Interviewer: This site on the CENP-V/GFA domain-containing protein from Roseobacteraceae sets a greasy surface beside a mix of acidic and basic side chains. How can a two-helix minibinder satisfy both?

The target is: MSDTCKLSCTCGQMQWHIKAGADGRHLICYCPDCQTGTRHLGKQDSYLTDGGTQIFQTTPDNFVIDQGAEHLGLMRLGPKGLFRWYATCCDTPIANTLPSPTLPFVGAVLPAGTDHFGRATCHANTDSATKKIRQRGVPGAVYSLFWRAAKALISGKDKLRPFFNPDKTPVVAPKVLTLEERNSARP

The starting binder is: GGSSESTRERIKRILRKMIKLFKSFIEYLKVQQEENKDSNNEAMKSWLRNMIGFFKFLVSISKAILRAL

Modelled complex:
């Protein structure tokens, strides 16, 4: 069982945490879009390792913004991409969600080298890594995501906060990157 | 206290929830498909395509059962 995972943006104005004992899975995603998102924010040195992004996949009820919520921003790399949440005060990645809260899902973004959740059990999209890394654990991660979401729904866990309003719209209007912005940040 | 809901109405409620869950998971898989569109990992792309198809089939079956009730 993990303790509370406290997280902060680079400048300290936004702080959030993942609850102690949160049901979830630690994975590393090497896909070009995750790399592009982090690079667009200028945080590749702090958040990428070998092109990989540390992610703790959990449900929204385990994700709590403690202060600085007014700095919460939302971007997408394209009109069909993930919702990518960040701290606008210093361009720090925070979390990824689906565009709709119907499936309770949040990918909490962790700084490079985070060991709070132990070893990553999944390495996804490794053909885009900067070193030779074997892809592993993807079916397990997808399976666990489905069942975790199902259990959260059956238990009536809050799937809206902190990212979605009661009407299921995002709390911040998403900014979709222009093609030029996306291309200039591509790894 | 318990509910006086009939067995048929309970099954319909469960089926509607299952359909919603399957559809939302398809949405997740489609986002993963978009995130991987430029990947060279053809096995992963094929697996995502197959998963989407399987859950679409589950939605179709669930809807058919719901209509029969």
């Amino acid at each position: 069982m993990s303790d509370t995972c406290k997280l902060s943006c680079t400048c300290g104005q936004m702080q959030w945490h993942i609850k102690a004992g949160a049901d979830g899975r630690h994975l590393i995603c090497y896909c070009p879009d995750c790399q592009t998102g982090t690079r667009h924010l200028g945080k590749q040195d702090s958040y990428l390792t070998d092109g990989g992004t540390q992610i703790f996949q959990t449900t929204p009820d385990n994700f709590v913004i403690d202060q600085g919520a007014e700095h919460l921003g939302l971007m997408r790399l394209g009109p069909k991409g993930l919702f990518r949440w960040y701290a606008t005060c210093c361009d720090t990645p925070i979390a990824n969600t689906l565009p709709s809260p119907t499936l309770p899902f949040v990918g909490a973004v962790l700084p490079a080298g985070t060991d709070h959740f132990g070893r990553a059990t999944c390495h996804a999209n490794t053909d885009s890594a900067t070193k030779k890394i074997r892809q592993r654990g993807v079916p397990g991660a997808v399976y666990s995501l489905f069942w975790r979401a199902a259990k959260a729904l059956i238990s009536g866990k809050d799937k809206l906060r902190p990212f979605f309003n009661p009407d299921k719209t995002p709390v911040v209007a998403p900014k979709v990157l222009t093609l030029e912005e996306r291309n200039s940040a591509r790894p | 206290g318990g509910s006086s809901e009939s067995t048929r109405e309970r099954i319909k409620r469960i089926l509607r929830k299952m359909i919603k869950l399957f559809k939302s998971f398809i949405e997740y898989l489609k986002v993963q498909q978009e995130e991987n569109k430029d990947s060279n990992n053809e096995a992963m792309k094929s697996w995502l395509r197959n998963m989407i198809g399987f859950f679409k089939f589950l939605v179709s079956i669930s809807k058919a059962i719901l209509r029969a009730l």

Designer: It has to cover nonpolar groups without stranding charged ones. Every structure and outcome here is computed, and none is measured. Initially, the binder's Leu21, Phe22, Phe25 and Tyr28 meet a target patch that includes Leu103, Leu145 and Phe146, while its Glu35 reaches the charged area.

Interviewer: What does F25M do in the first helix?

Designer: Predicted binding is essentially unchanged. Phe25 lies against the target's Val142, Leu145 and Phe146. Flexible methionine keeps the latter pair and trades Val142 for Leu103, apparently an even exchange. The starting design remains the baseline.

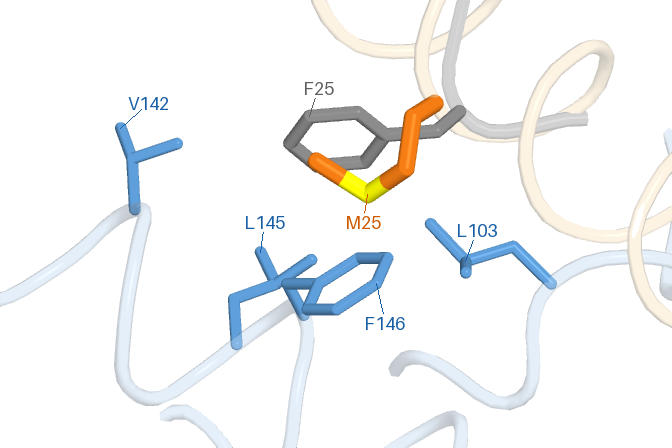
F25M with target Leu103, Val142, Leu145 and Phe146, showing the old side chain in gray, the new in orange and the target's residues in blue. The close-ups each come from a single predicted structure, whose polar contacts are dashed; the discussion ignores those that don't recur across predictions.

Interviewer: And E35K, late in that helix?

Designer: It is predicted to destabilize the complex. Glu35 forms a salt bridge with the target's Arg84, despite sitting near the target's acidic Asp33. Lysine would put a positive charge beside that arginine, a plausible cause, though the mutant cannot be placed reliably. Glutamate stays.

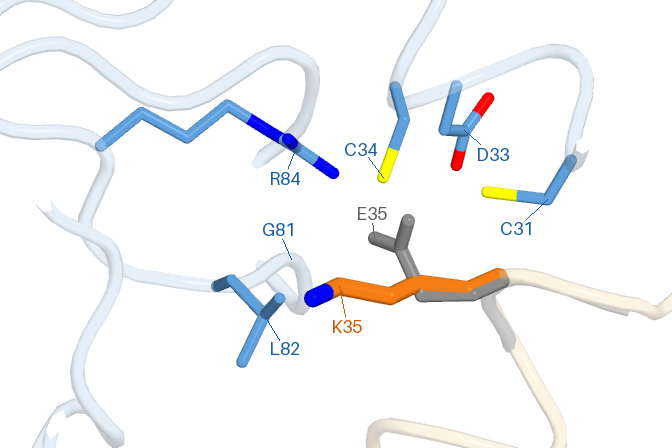
E35K laid onto the earlier design's pose, near target Asp33, Leu82 and Arg84.

Interviewer: What about its neighbor, N36I?

Designer: Predicted binding is much stronger, making this the new baseline. Asn36 only grazes the target's Asn125, and isoleucine just brushes that residue and Cys31. In the adjoining binder loop, Ser39 gives up a hydrogen bond to the target's Asp127 and meets Pro32, while Asn41 settles against Asp127. The loop may be seated better, but such light contacts don't explain so large a gain.

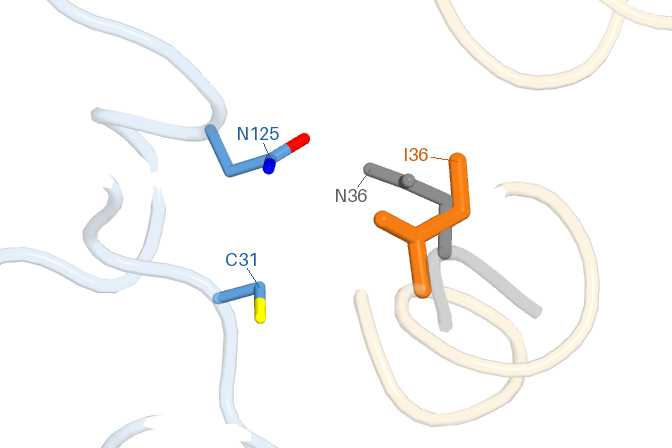
N36I with target Cys31 and Asn125.

Interviewer: How does E35Q fare?

Designer: It is computed to be neutral, and isn't kept. Glutamine replaces the salt bridge to the target's Arg84 with a hydrogen bond, and touches Cys31 in place of Asp33 and Leu82. Relief from Asp33's repulsion may offset the lost ion pair.

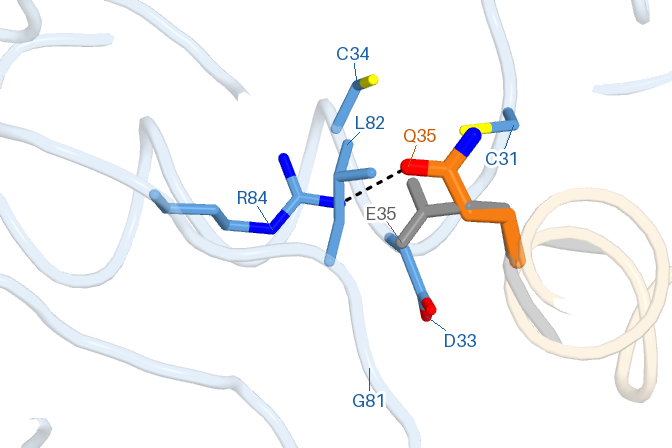
E35Q with target Cys31, Asp33, Leu82 and Arg84.

Interviewer: What happens with L29F, also in the first helix?

Designer: This one is expected to enhance affinity, and it is carried forward. Leu29 has no consistent partner, whereas the longer phenylalanine reaches the target's Val142. The binder's Phe25 meanwhile leaves Val142 for Leu103, and its Trp47 loses the target's Pro139. The ring probably improves coverage of the greasy patch.

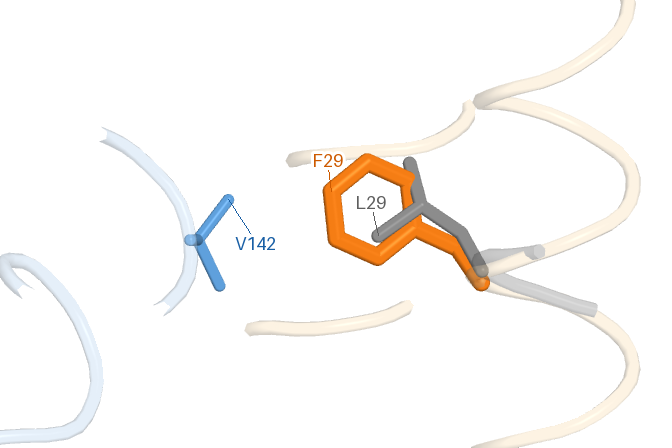
L29F with target Val142.

Interviewer: And F25M on this baseline?

Designer: Now the substitution is computed to be favorable, so it joins the baseline. Methionine touches the same target residues as phenylalanine, Leu103, Leu145 and Phe146, and the binder's Leu21 gains the target's Ala150. With Phe29 a helical turn away, a pliable chain may fit better than another ring. Ile36 has also arrived since the earlier attempt, though, so either could account for the difference.

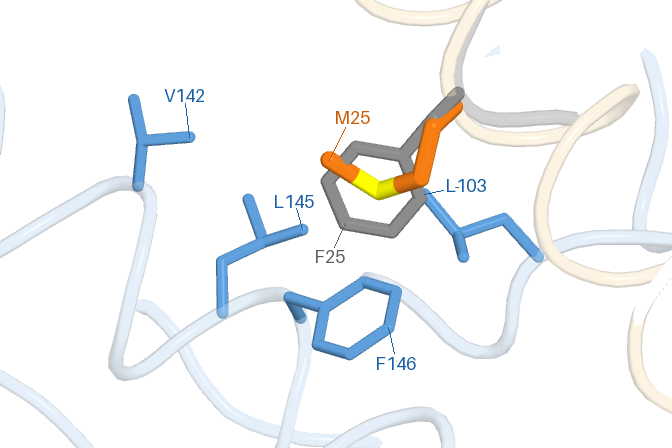
F25M with target Leu103, Val142, Leu145 and Phe146.

Interviewer: What does N41D do in the loop?

Designer: Predicted binding is far weaker. Asn41 rests against the target's Asp127 and hydrogen-bonds to it. Aspartate has a similar shape, but lacks the amide donor and would bring a negative charge up to another. That is an inference, since no dependable bound arrangement emerges. Asparagine stays.

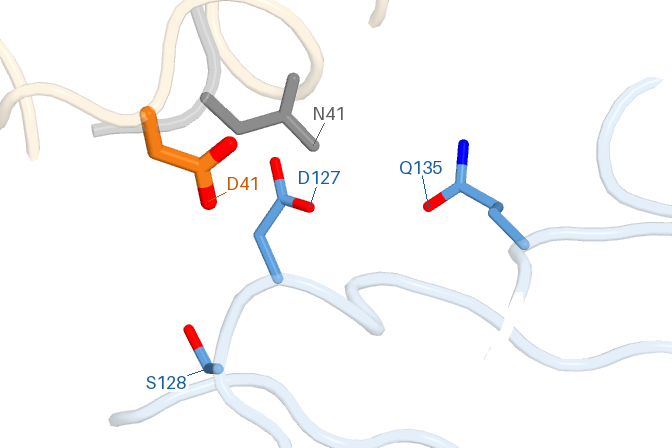
N41D with target Asp127, Ser128 and Gln135.

Interviewer: And D38E, in the same loop?

Designer: No real change in affinity is expected. Asp38 pairs with the target's Arg186, and the longer glutamate reaches Arg182 too, while both sit near the target's Asp33. Exposed salt bridges compete with water, which may be why the addition earns nothing. The baseline holds.

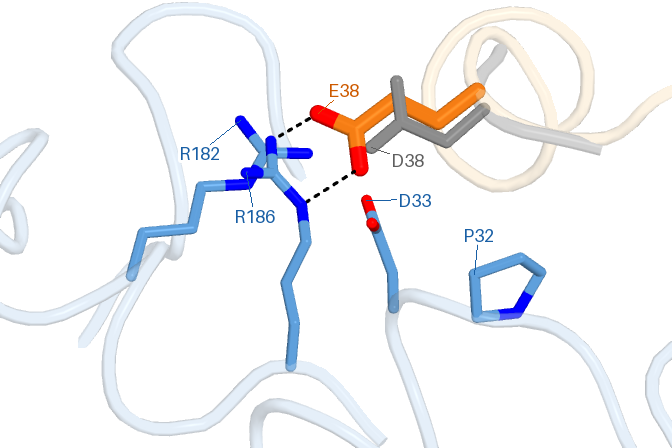
D38E with target Pro32, Asp33, Arg182 and Arg186.

Interviewer: Does E35Q behave differently with Phe29 and Met25 present?

Designer: Predicted binding again stays about level, so Glu35 remains. Glutamine keeps contact with the target's Cys31 and Leu82, loses Asp33, and hydrogen-bonds to Arg84. A neutral acceptor seems to serve as well as the acid.

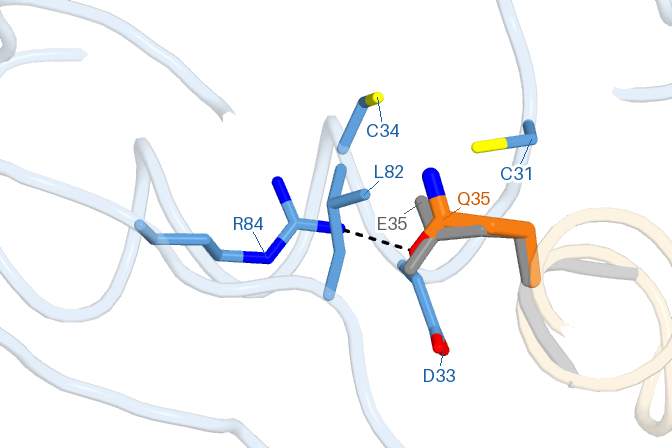
E35Q with target Cys31, Asp33, Leu82 and Arg84.

Interviewer: What about E35R?

Designer: It is predicted to destabilize the complex severely, and is dropped. Arginine cannot replace glutamate's salt bridge to the target's Arg84, and its own placement is uncertain. With glutamine tolerated and both bases disfavored, Arg84 appears to need a partner that accepts hydrogen bonds and doesn't repel it.

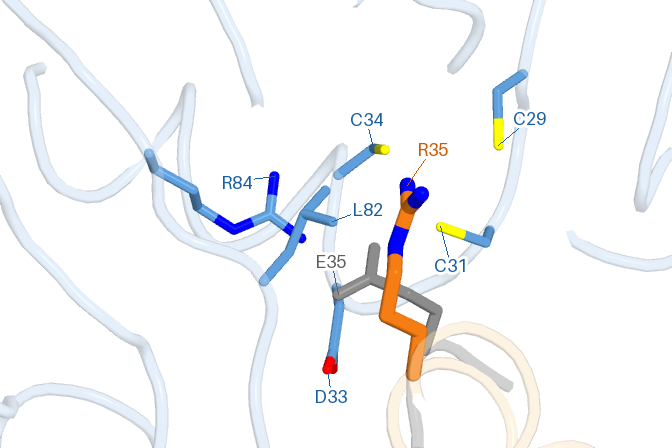
E35R laid onto the earlier design's pose, near target Asp33, Leu82 and Arg84.

Interviewer: How about K20R, earlier in the first helix?

Designer: The computed effect is negligible. Lys20 leans on the target's Thr102, close to the like charges of Lys159 and Lys168. Arginine is no longer close to those lysines but only skims Thr102, so the changes may cancel. Lysine is retained.

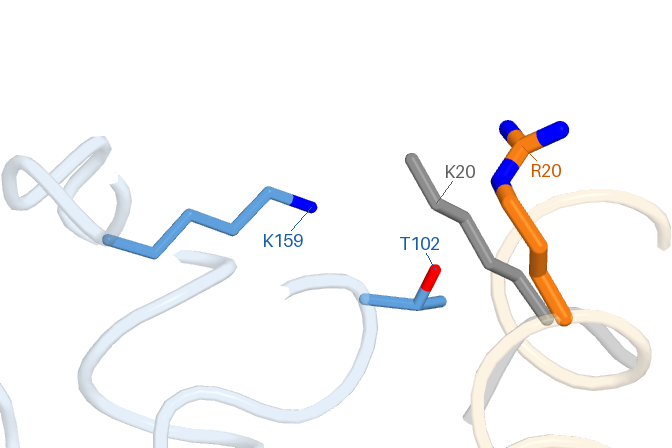
K20R with target Thr102 and Lys159.

Interviewer: And Y28V?

Designer: That is expected to reduce affinity sharply. Tyr28 spans the target's Leu98, Phe105 and Leu145, and valine keeps the leucines but falls short of Phe105. The binder's Ser24 also loses the target's Thr102, and Met25 loses Leu103. The large ring seems to anchor this stretch of helix, so it stays.

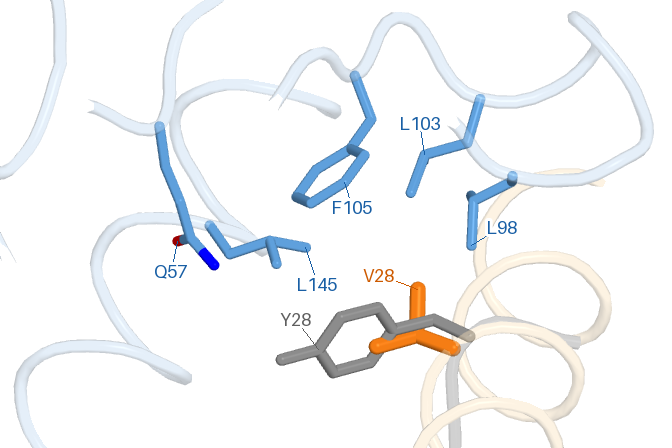
Y28V with target Leu98, Leu103, Phe105 and Leu145.

Interviewer: What comes of E34P, late in the first helix?

Designer: It is computed to be highly unfavorable, and the baseline stands. Glu34 lies against the target's Lys80 and near Asp33. Proline lacks the backbone hydrogen a helix needs and might distort the turn carrying the binder's Glu35, although the mutant's position is too uncertain to tell.

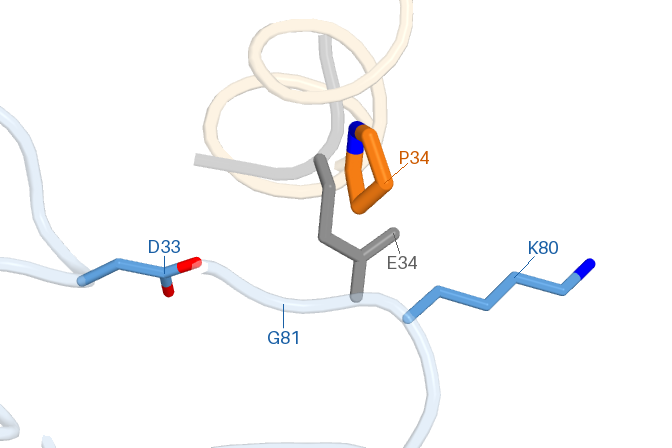
E34P with target Asp33, Lys80 and Gly81.

Interviewer: What does F29Y do?

Designer: Predicted binding is much weaker, so phenylalanine stays. Both rings touch the target's Val142, and the contacts don't explain the drop. The added hydroxyl may be crowded, or buried without a partner.

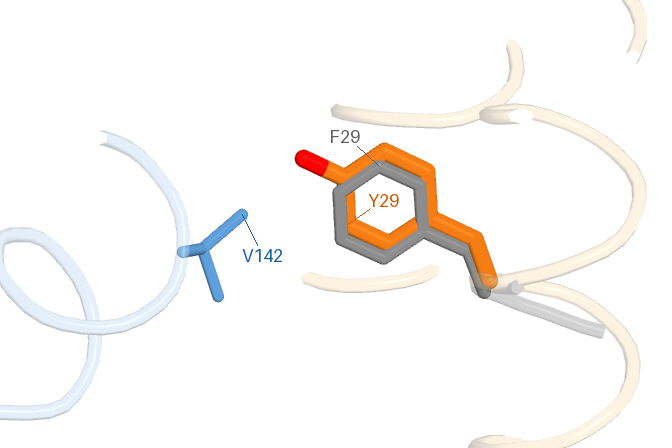
F29Y with target Val142.

Interviewer: And S24G, within the first helix?

Designer: It is predicted to stabilize the complex, and is kept. Ser24 sits against the target's Thr102 and Leu103, while glycine only lightly meets these and Leu98. The binder's Lys17 gains a hydrogen bond to the backbone of the target's Leu153. Its Lys20 leaves the target's Lys159 and Lys168, touches Leu153 and forms a salt bridge with Asp158, although Asn41 loses its hydrogen bond to the target's Asp127. Glycine usually costs helix stability, but here the extra room may let the helix settle better.

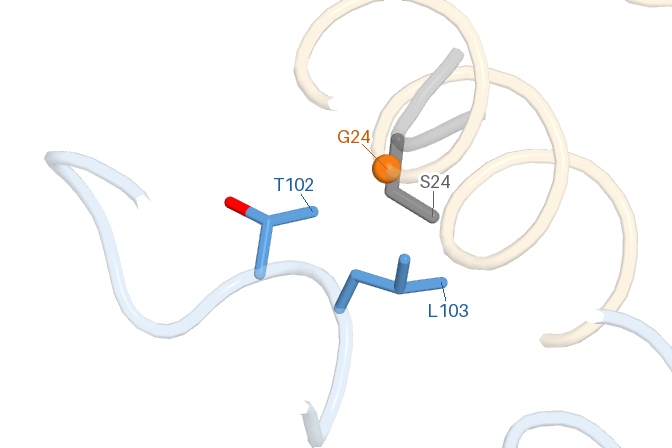
S24G with target Thr102 and Leu103.

Interviewer: Which design comes out best overall?

Designer: The one combining N36I, L29F, F25M and S24G. Its predicted binding is far stronger than the start's, and its interface is modelled with confidence.

Its sequence is: GGSSESTRERIKRILRKMIKLFKGMIEYFKVQQEEIKDSNNEAMKSWLRNMIGFFKFLVSISKAILRAL

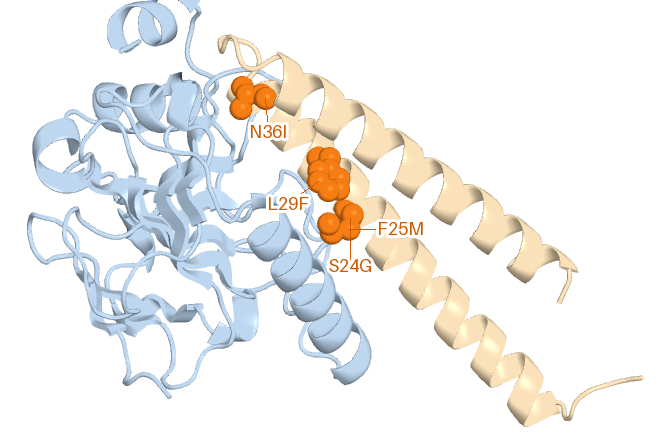
The whole final complex, with the target pale blue, the binder pale orange and side chains that differ from the start as orange spheres.

Interviewer: So what does this target want from a binder?

Designer: The predictions favor a nonpolar face. The binder's Leu21, Phe22, Met25 and Phe55 gather around the target's Phe146, its Phe29 and Trp47 cover Val142, and its Tyr28 reaches Phe105. They favor a large ring at binder position 28, phenylalanine at 29, isoleucine at 36 and, with those present, flexible methionine at 25 and tiny glycine at 24.

At the polar edges, they favor an acid or amide at 35, facing the target's Arg84, and accept either acid at 38 and either lysine or arginine at 20, the latter tested only alongside Ser24. They argue against a positive charge at 35, aspartate at 41, proline at 34, a hydroxyl on the ring at 29 and shrinking 28 to valine.